User: What chemical problem does a binder face on this Bet v I/Major latex protein domain-containing protein from Pentapetalae? The starting design is a 71-residue minibinder.

Target: MRGSVSSDYSVEAPADAVWASYRGLELGHLVKNLLLQDSGTVEVLKGDGGVGTVLKATFAPGTPGPSYFIEKFTVMDDEARKKVTQTIEGGYLELGFKGYWLVFEVIEKDDTSAIIRSSVEYELDDEDAEKASLVNTGLVDAIASAIGNHVAERYKASKFKDNDN

Starting binder: MSEKKKFEDMTLEEMKERFKELVEKYGDRGGLFAAQDEFFGYTVNISDEEREALFEFMKELMKERRERRKQ

This is the structural model for those sequences.
Amino acid sequence: MRGSVSSDYSVEAPADAVWASYRGLELGHLVKNLLLQDSGTVEVLKGDGGVGTVLKATFAPGTPGPSYFIEKFTVMDDEARKKVTQTIEGGYLELGFKGYWLVFEVIEKDDTSAIIRSSVEYELDDEDAEKASLVNTGLVDAIASAIGNHVAERYKASKFKDNDN
Amino acid sequence: MSEKKKFEDMTLEEMKERFKELVEKYGDRGGLFAAQDEFFGYTVNISDEEREALFEFMKELMKERRERRKQ
């Protein structure tokens, strides 16, 4: 069986400004700097941010739960402002999930605002269908909140002509 | 406008109780994996001491549950 859970986060910034933070390798850098800091690492194993890029997220020693996951970028669509990553090792695959994807979409509301739509898509054998209730949006919500607020703050600052000190 | 993250308002003791609920609902491994995702925003914003205390509590609860299953 396949399933999905989604969450929307409104951002007071243009869609292209928000997408610049999600596309390519930038999201991983921001997650490291804004959320993980000393509690984990994001390492590029292969690629330059396009489709086929492989990242490894590792959490600090002693952290309960999975100690790492490796994901591959399967969609990077600048026109649709859509990014999809697929877990290829570790993470929820250790619980018997057959597929696990993060889907990020940046949707334009108007010239100065956007929605970050974050989804977790998954695949399970039918005999394991009850495991679907394990899937939640907590991680992707935290990412959307941190990134969205960061981008909105920078956008507001940029609307006032910046006088370099 | 975004709402505040639910866990920003929770105490360490409330987080411990939430973890027990997740483990009861999903089992030991499932509870740990779900908690890592659900708590992500909280665990990255708390002190090193609080994070260590929460993680130690999780490990001790898992050990206690394994010991109960060995009867």
């Amino acid at each position: 069986m396949r399933g999905s859970v989604s969450s929307d986060y409104s951002v007071e910034a243009p869609a292209d400004a928000v997408w610049a933070s999600y596309r390519g390798l930038e999201l991983g850098h921001l997650v490291k700097n804004l959320l993980l800091q000393d509690s984990g690492t994001v390492e590029v194993l292969k690629g330059d941010g396009g489709v086929g890029t492989v990242l490894k997220a590792t959490f600090a020693p002693g952290t309960p739960g999975p100690s790492y996951f490796i994901e591959k970028f399967t969609v990077m669509d600048d026109e649709a402002r859509k990014k999809v990553t697929q877990t290829i090792e570790g993470g929820y695959l250790e619980l018997g999930f057959k597929g696990y994807w993060l889907v990020f979409e940046v949707i334009e509301k108007d010239d100065t605002s956007a929605i970050i739509r974050s989804s977790v898509e998954y695949e399970l054998d039918d005999e394991d269908a009850e495991k679907a209730s394990l899937v939640n949006t907590g991680l992707v919500d935290a990412i959307a909140s941190a990134i969205g607020n960061h981008v909105a703050e920078r956008y507001k600052a940029s609307k006032f002509k910046d006088n370099d000190n | 406008m975004s709402e505040k993250k639910k866990f920003e308002d929770m105490t360490l003791e409330e987080m411990k109780e939430r973890f027990k609920e997740l483990v009861e609902k999903y089992g030991d491994r499932g509870g740990l994996f779900a908690a890592q995702d659900e708590f992500f925003g909280y665990t990255v914003n708390i002190s090193d001491e609080e994070r260590e205390a929460l993680f130690e509590f999780m490990k001790e609860l898992m050990k206690e549950r394994r010991e109960r299953r060995k009867q």

Reply: It has to cover greasy side chains while satisfying the polar groups among them. The target offers Leu35, Leu36, Leu95, Leu134 and Leu139, a loop from Gly62 to Pro66, the charged Glu94, and exposed backbone. The binder meets this surface mainly with its second helix, flanked by the first and third. Nothing here comes from an assay; all structures and effects on binding are model predictions.

User: Will R29K+T43I let the binder engage the target more strongly?

Reply: Yes, more strongly, the model predicts, and this variant becomes the running best. In the binder's second helix, Lys29 keeps arginine's salt bridge to target Glu94 and its contact with Leu95, and adds a hydrogen bond to the Glu94 backbone. Position 43 has no lasting target contact as either residue. The new bond may help, but the two substitutions cannot be credited separately.

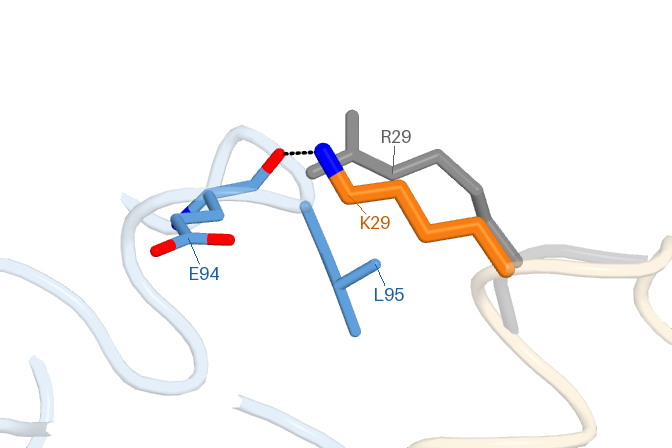
R29K beside target Glu94 and Leu95, with the old side chain gray, the new one orange and target residues blue. Here and below, any dashes link polar atoms that lie close in one sampled model; the text counts only contacts that most of the models share.

User: Would M62I disrupt binding?

Reply: No, it enhances predicted binding and is carried forward. Neither side chain at this third-helix position holds a target contact, and binder Gln36 loses a hydrogen bond to the backbone of target Pro64. The contacts do not explain the gain.

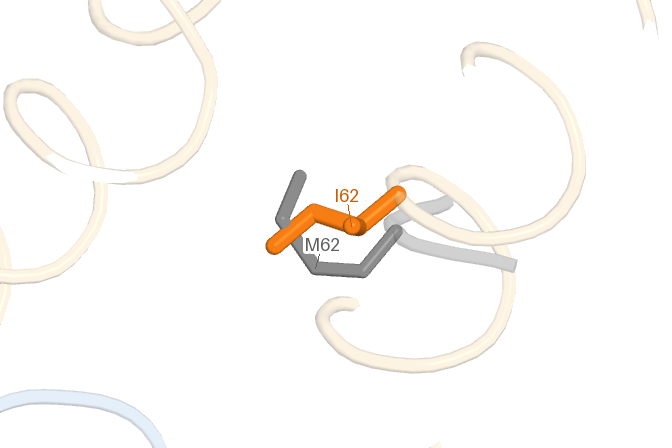
M62I, with no target residue near enough to draw.

User: Describe the change in predicted affinity resulting from F33I+F55A.

Reply: Predicted affinity falls sharply. Binder Phe33, in the second helix, spans target Gly65, Pro66, Gly91, Glu94 and Leu95, whereas isoleucine reaches Pro66, Tyr92 and Leu95. In the third helix, Ala55 trades phenylalanine's contact with target Thr63 and Pro64 for Gly62. Flat rings probably cover these loops better, though either substitution could dominate the loss.

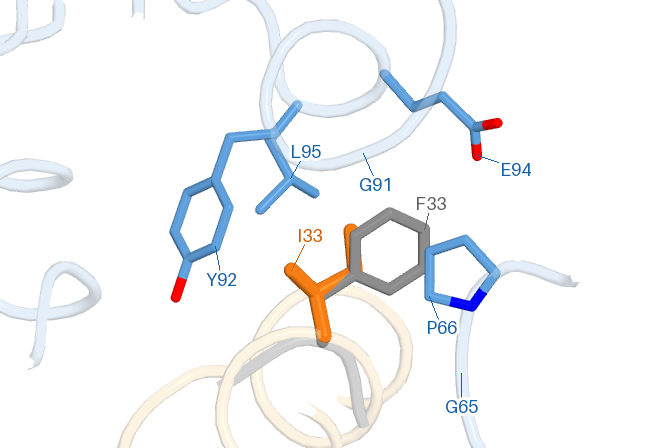
F33I among target Gly65, Pro66, Gly91, Tyr92, Glu94 and Leu95.

User: Is it true that A34N would leave binding unaffected?

Reply: No, predicted binding would drop. The backbone of binder Ala34, in the second helix, hydrogen-bonds to target Asn136. Asparagine gives that up and bonds to the backbone of target Leu134, which appears to be a poor exchange.

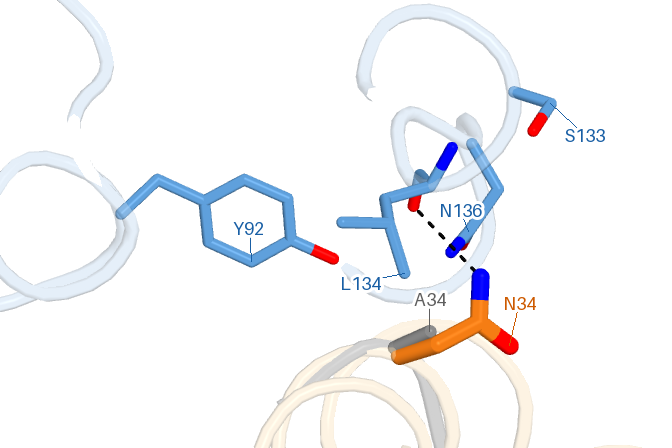
A34N near target Tyr92, Ser133, Leu134 and Asn136.

User: In the computational model, does E38D tighten or loosen the complex?

Reply: It loosens the complex greatly, leaving no reliable placement for the binder. Binder Glu38 also bonds to target Asn136 through its backbone. Aspartate keeps the charge but is shorter and less suited to helices, so it may unsettle this part of the second helix.

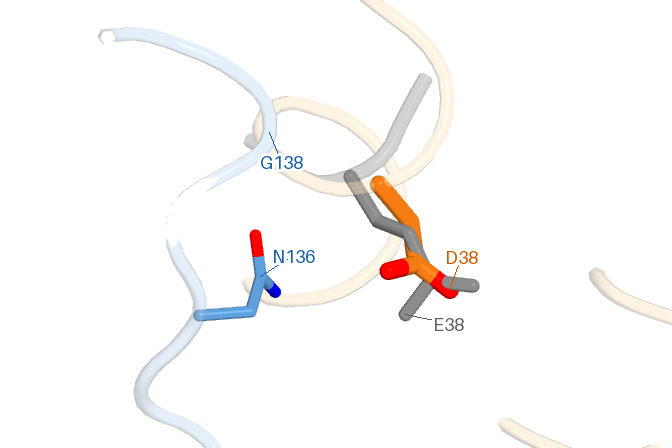
E38D near target Asn136 and Gly138.

User: Would F39L tighten or loosen the grip on the target?

Reply: Tighten it, by prediction, so F39L joins the running best. Neither residue at this second-helix position makes a persistent target contact. However, binder Ala34 now touches target Leu134, and binder Gln36 touches Gly65. Leucine may let the helix settle more closely.

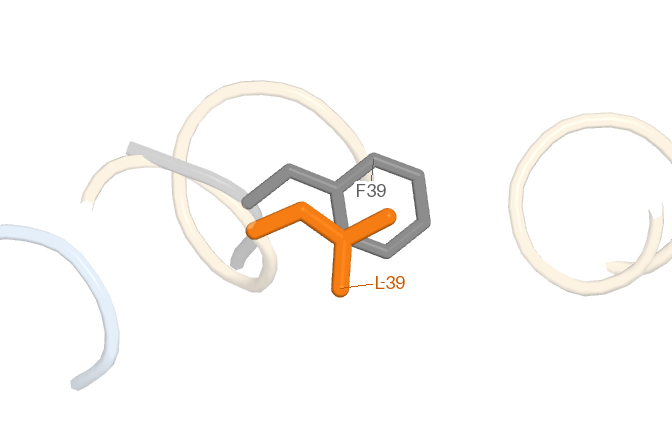
F39L, with no target residue within drawing range.

User: Will A34H let the binder engage the target more strongly?

Reply: No, about as strongly in the model, so Ala34 stays. Histidine keeps the backbone bond to target Asn136 and the contact with Leu134, and adds hydrogen bonds to both, while binder Tyr26 loses one to target Ser133. These changes may cancel. Unlike asparagine, histidine preserves the original backbone bond, which could explain why it is tolerated.

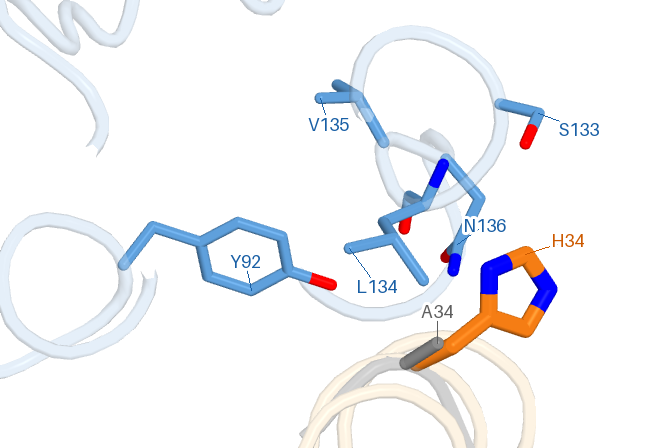
A34H beside target Ser133, Leu134, Val135 and Asn136.

User: Would G41V disrupt binding?

Reply: Yes, predicted binding is weakened. Binder Gly41, in the second helix, only grazes target Ala142. Valine makes fuller contact, but binder Tyr26 loses its bond to the backbone of target Ser133. A branched side chain here may push the binder out of alignment.

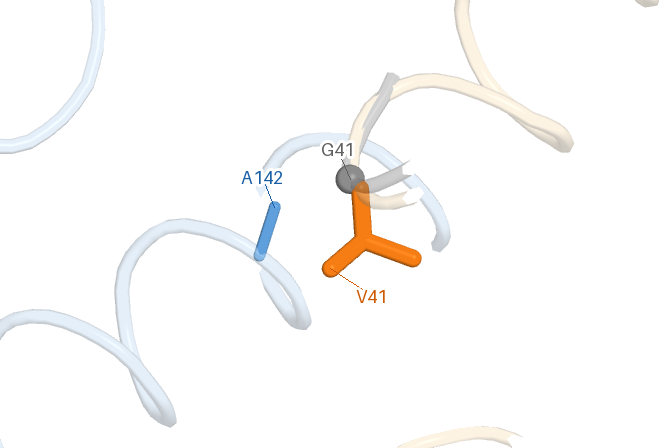
G41V facing target Ala142.

User: Describe the change in predicted affinity resulting from E38N+F55L.

Reply: Predicted affinity falls steeply, and the model cannot dock this variant with confidence. The substitutions affect binder Glu38, with its backbone bond to target Asn136, and Phe55, which covers target Gly62, Thr63 and Pro64. Asparagine, like aspartate, is a poor helix former, but losing the ring could matter too.

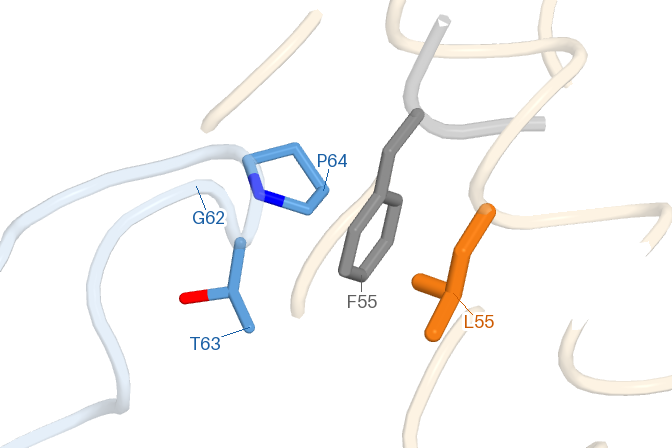
F55L by target Gly62, Thr63 and Pro64.

User: Is it true that F7I+A34P would leave binding unaffected?

Reply: No, predicted binding would drop a great deal. Ile7, in the binder's opening loop, loses phenylalanine's contact with target Ala142. Pro34 still touches target Leu134, but the backbone bond to Asn136 disappears, consistent with proline having no amide hydrogen. Binder Tyr26 and Lys29 also lose bonds to the target backbone. Proline is a plausible cause, though it is not isolated.

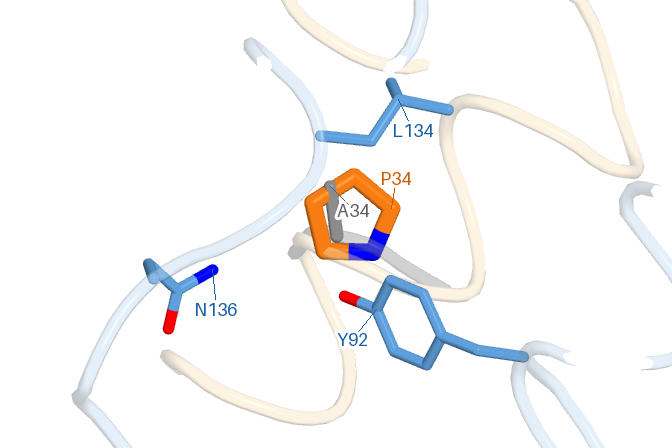
A34P near target Tyr92, Leu134 and Asn136.

User: In the model, does F40E+F55A tighten or loosen the complex?

Reply: It loosens the complex severely, and no dependable arrangement emerges. Binder Phe40, in the second helix, rests against target Leu35, Leu36 and Leu139, where a charge would probably be costly to bury. Alanine at 55 also removes the ring covering the target's Pro64 loop, so both may contribute.

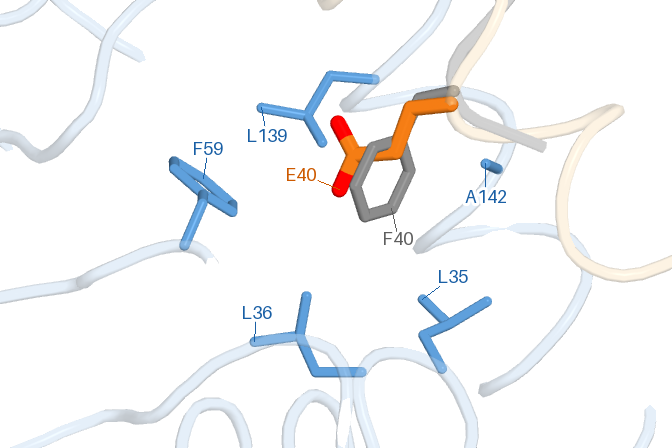
F40E, laid onto the earlier design's pose, near target Leu35, Leu36, Phe59, Leu139 and Ala142.

User: Would M1A+F40V tighten or loosen the grip?

Reply: Loosen it, the model predicts. The binder's first residue has no stable target contact either way. Val40 still meets target Leu139 but loses Leu35 and Leu36. That makes position 40 the likelier cause, and suggests this patch needs reach as well as hydrophobicity.

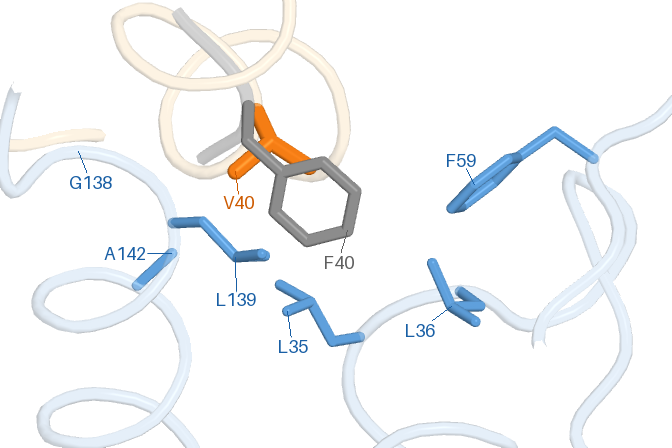
F40V near target Leu35, Leu36, Phe59 and Leu139.

User: Will F33L+V44L let the binder engage the target more strongly?

Reply: No, less strongly, by prediction. Binder Leu33 keeps target Pro66, Gly91, Tyr92 and Leu95 but loses Gly65 and Glu94. Further along the helix, Leu44 touches target Leu35 as valine does, while binder Phe40 loses that contact. Thinner coverage at 33 or crowding from 44 could be responsible.

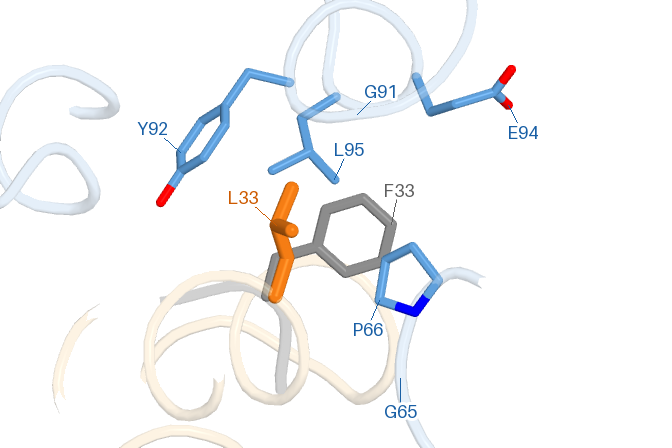
F33L among target Gly65, Pro66, Gly91, Tyr92, Glu94 and Leu95.

User: Would F19Y+F33W disrupt binding?

Reply: Yes, predicted binding is badly disrupted. In the binder's first helix, Tyr19 loses phenylalanine's faint contact with target Pro64. Trp33 reaches target Phe59, Ser67 and Phe69 but leaves Gly65 and Glu94, and binder Ala34 loses its backbone bond to Asn136. The larger ring may displace the helix, although the new hydroxyl at 19 could also hurt.

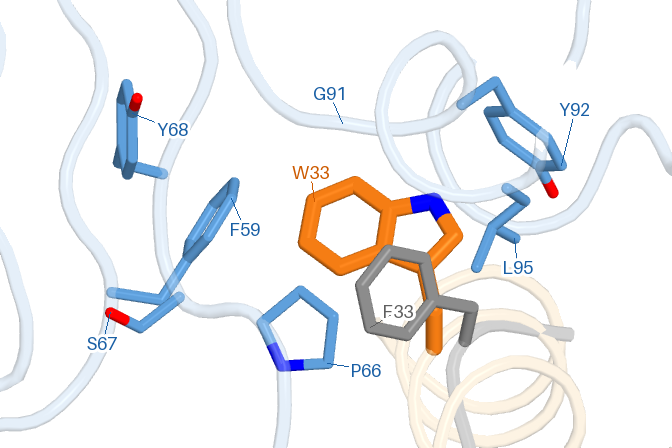
F33W among target Phe59, Pro66, Ser67, Tyr68, Tyr92 and Leu95.

User: Describe the change in predicted affinity resulting from G30I+D37Q.

Reply: Predicted affinity falls a long way. Both positions lie in the second helix. Ile30 presses against target Leu95 and Leu134, which glycine only brushes. Gln37 keeps aspartate's contact with target Tyr92 but loses the backbone-to-backbone bond with Leu139. The binder shifts, and its Tyr26 comes away from target Ser133. Added bulk at either position may prevent a close fit.

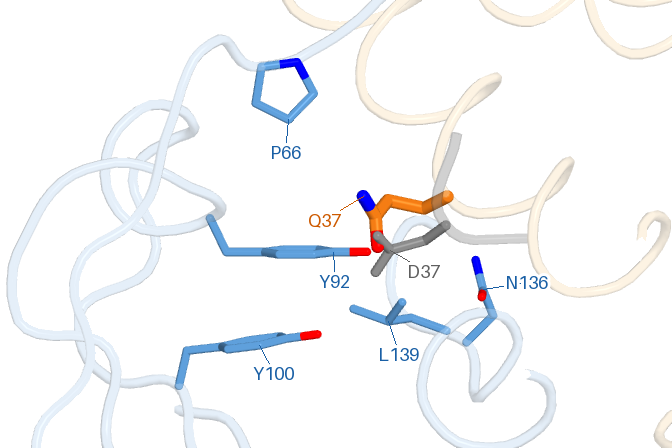
D37Q near target Pro66, Tyr92, Tyr100, Asn136 and Leu139.

User: Is it true that F19R would leave binding unaffected?

Reply: No, predicted binding would drop drastically, with no trustworthy docking. Binder Phe19 hardly meets target Pro64, so direct contact explains little. The ring may support the binder's own core, where a charge would fit poorly.

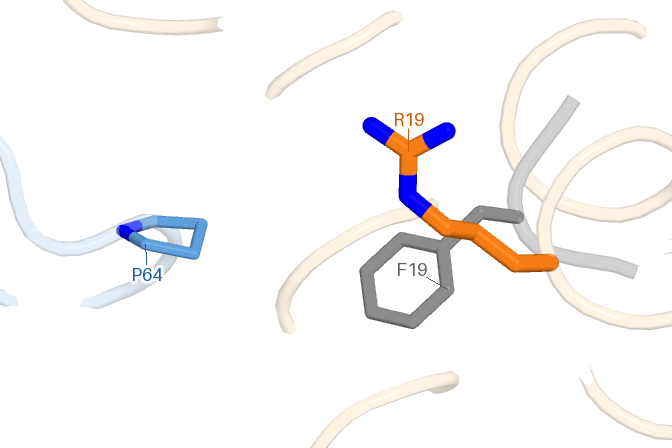
F19R near target Pro64.

User: In the model, does D37P tighten or loosen the complex?

Reply: It loosens the complex greatly, and the binder's position becomes uncertain. Binder Asp37 lies against target Tyr92 and bonds backbone to backbone with Leu139. Proline removes the carboxylate and tends to kink helices, so it probably spoils that geometry.

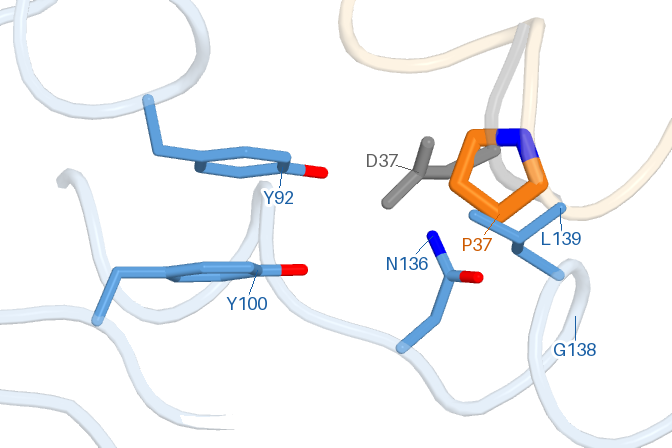
D37P near target Tyr92, Tyr100, Asn136, Gly138 and Leu139.

User: Which design comes out best, and what does this target want from a binder?

Reply: The best carries R29K+F39L+T43I+M62I. Its predicted binding is far better than the starting design's, and its modelled interface is confident.

Final binder: MSEKKKFEDMTLEEMKERFKELVEKYGDKGGLFAAQDELFGYIVNISDEEREALFEFMKELIKERRERRKQ

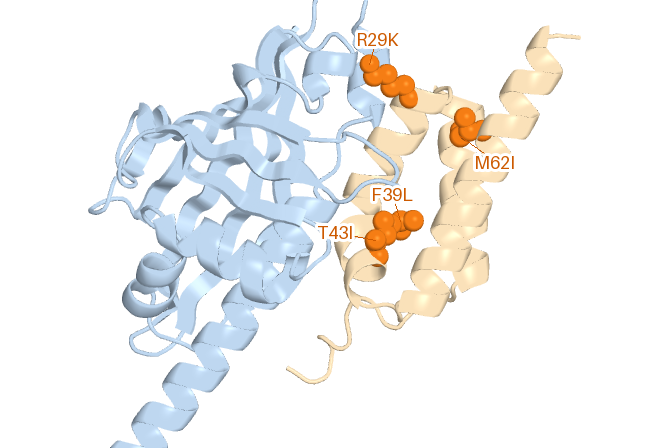
The final complex, with the target pale blue, the binder pale orange and side chains that differ from the start as orange spheres.

The predictions favor phenylalanine at binder position 33 between target Pro66 and Leu95, at 40 against Leu35, Leu36 and Leu139, and at 55 over the Pro64 loop, although each is only ever replaced alongside another substitution. They also favor a second helix that keeps its backbone bonds, from Ala34 and Glu38 to target Asn136 and from Asp37 to Leu139, with histidine tolerated at 34. At the edges, binder Tyr26 bonds to target Ser133 and Lys29 to the Glu94 backbone. Away from direct contact, Leu39 and Ile62 each improve predicted binding.

The predictions argue against bulk at binder Gly41 and possibly Gly30, charge at 19 and probably 40, asparagine at 34, aspartate at 38, and proline within this stretch of helix. Extra contacts seem to bring no benefit when they cost the hydrogen bonds that align the binder.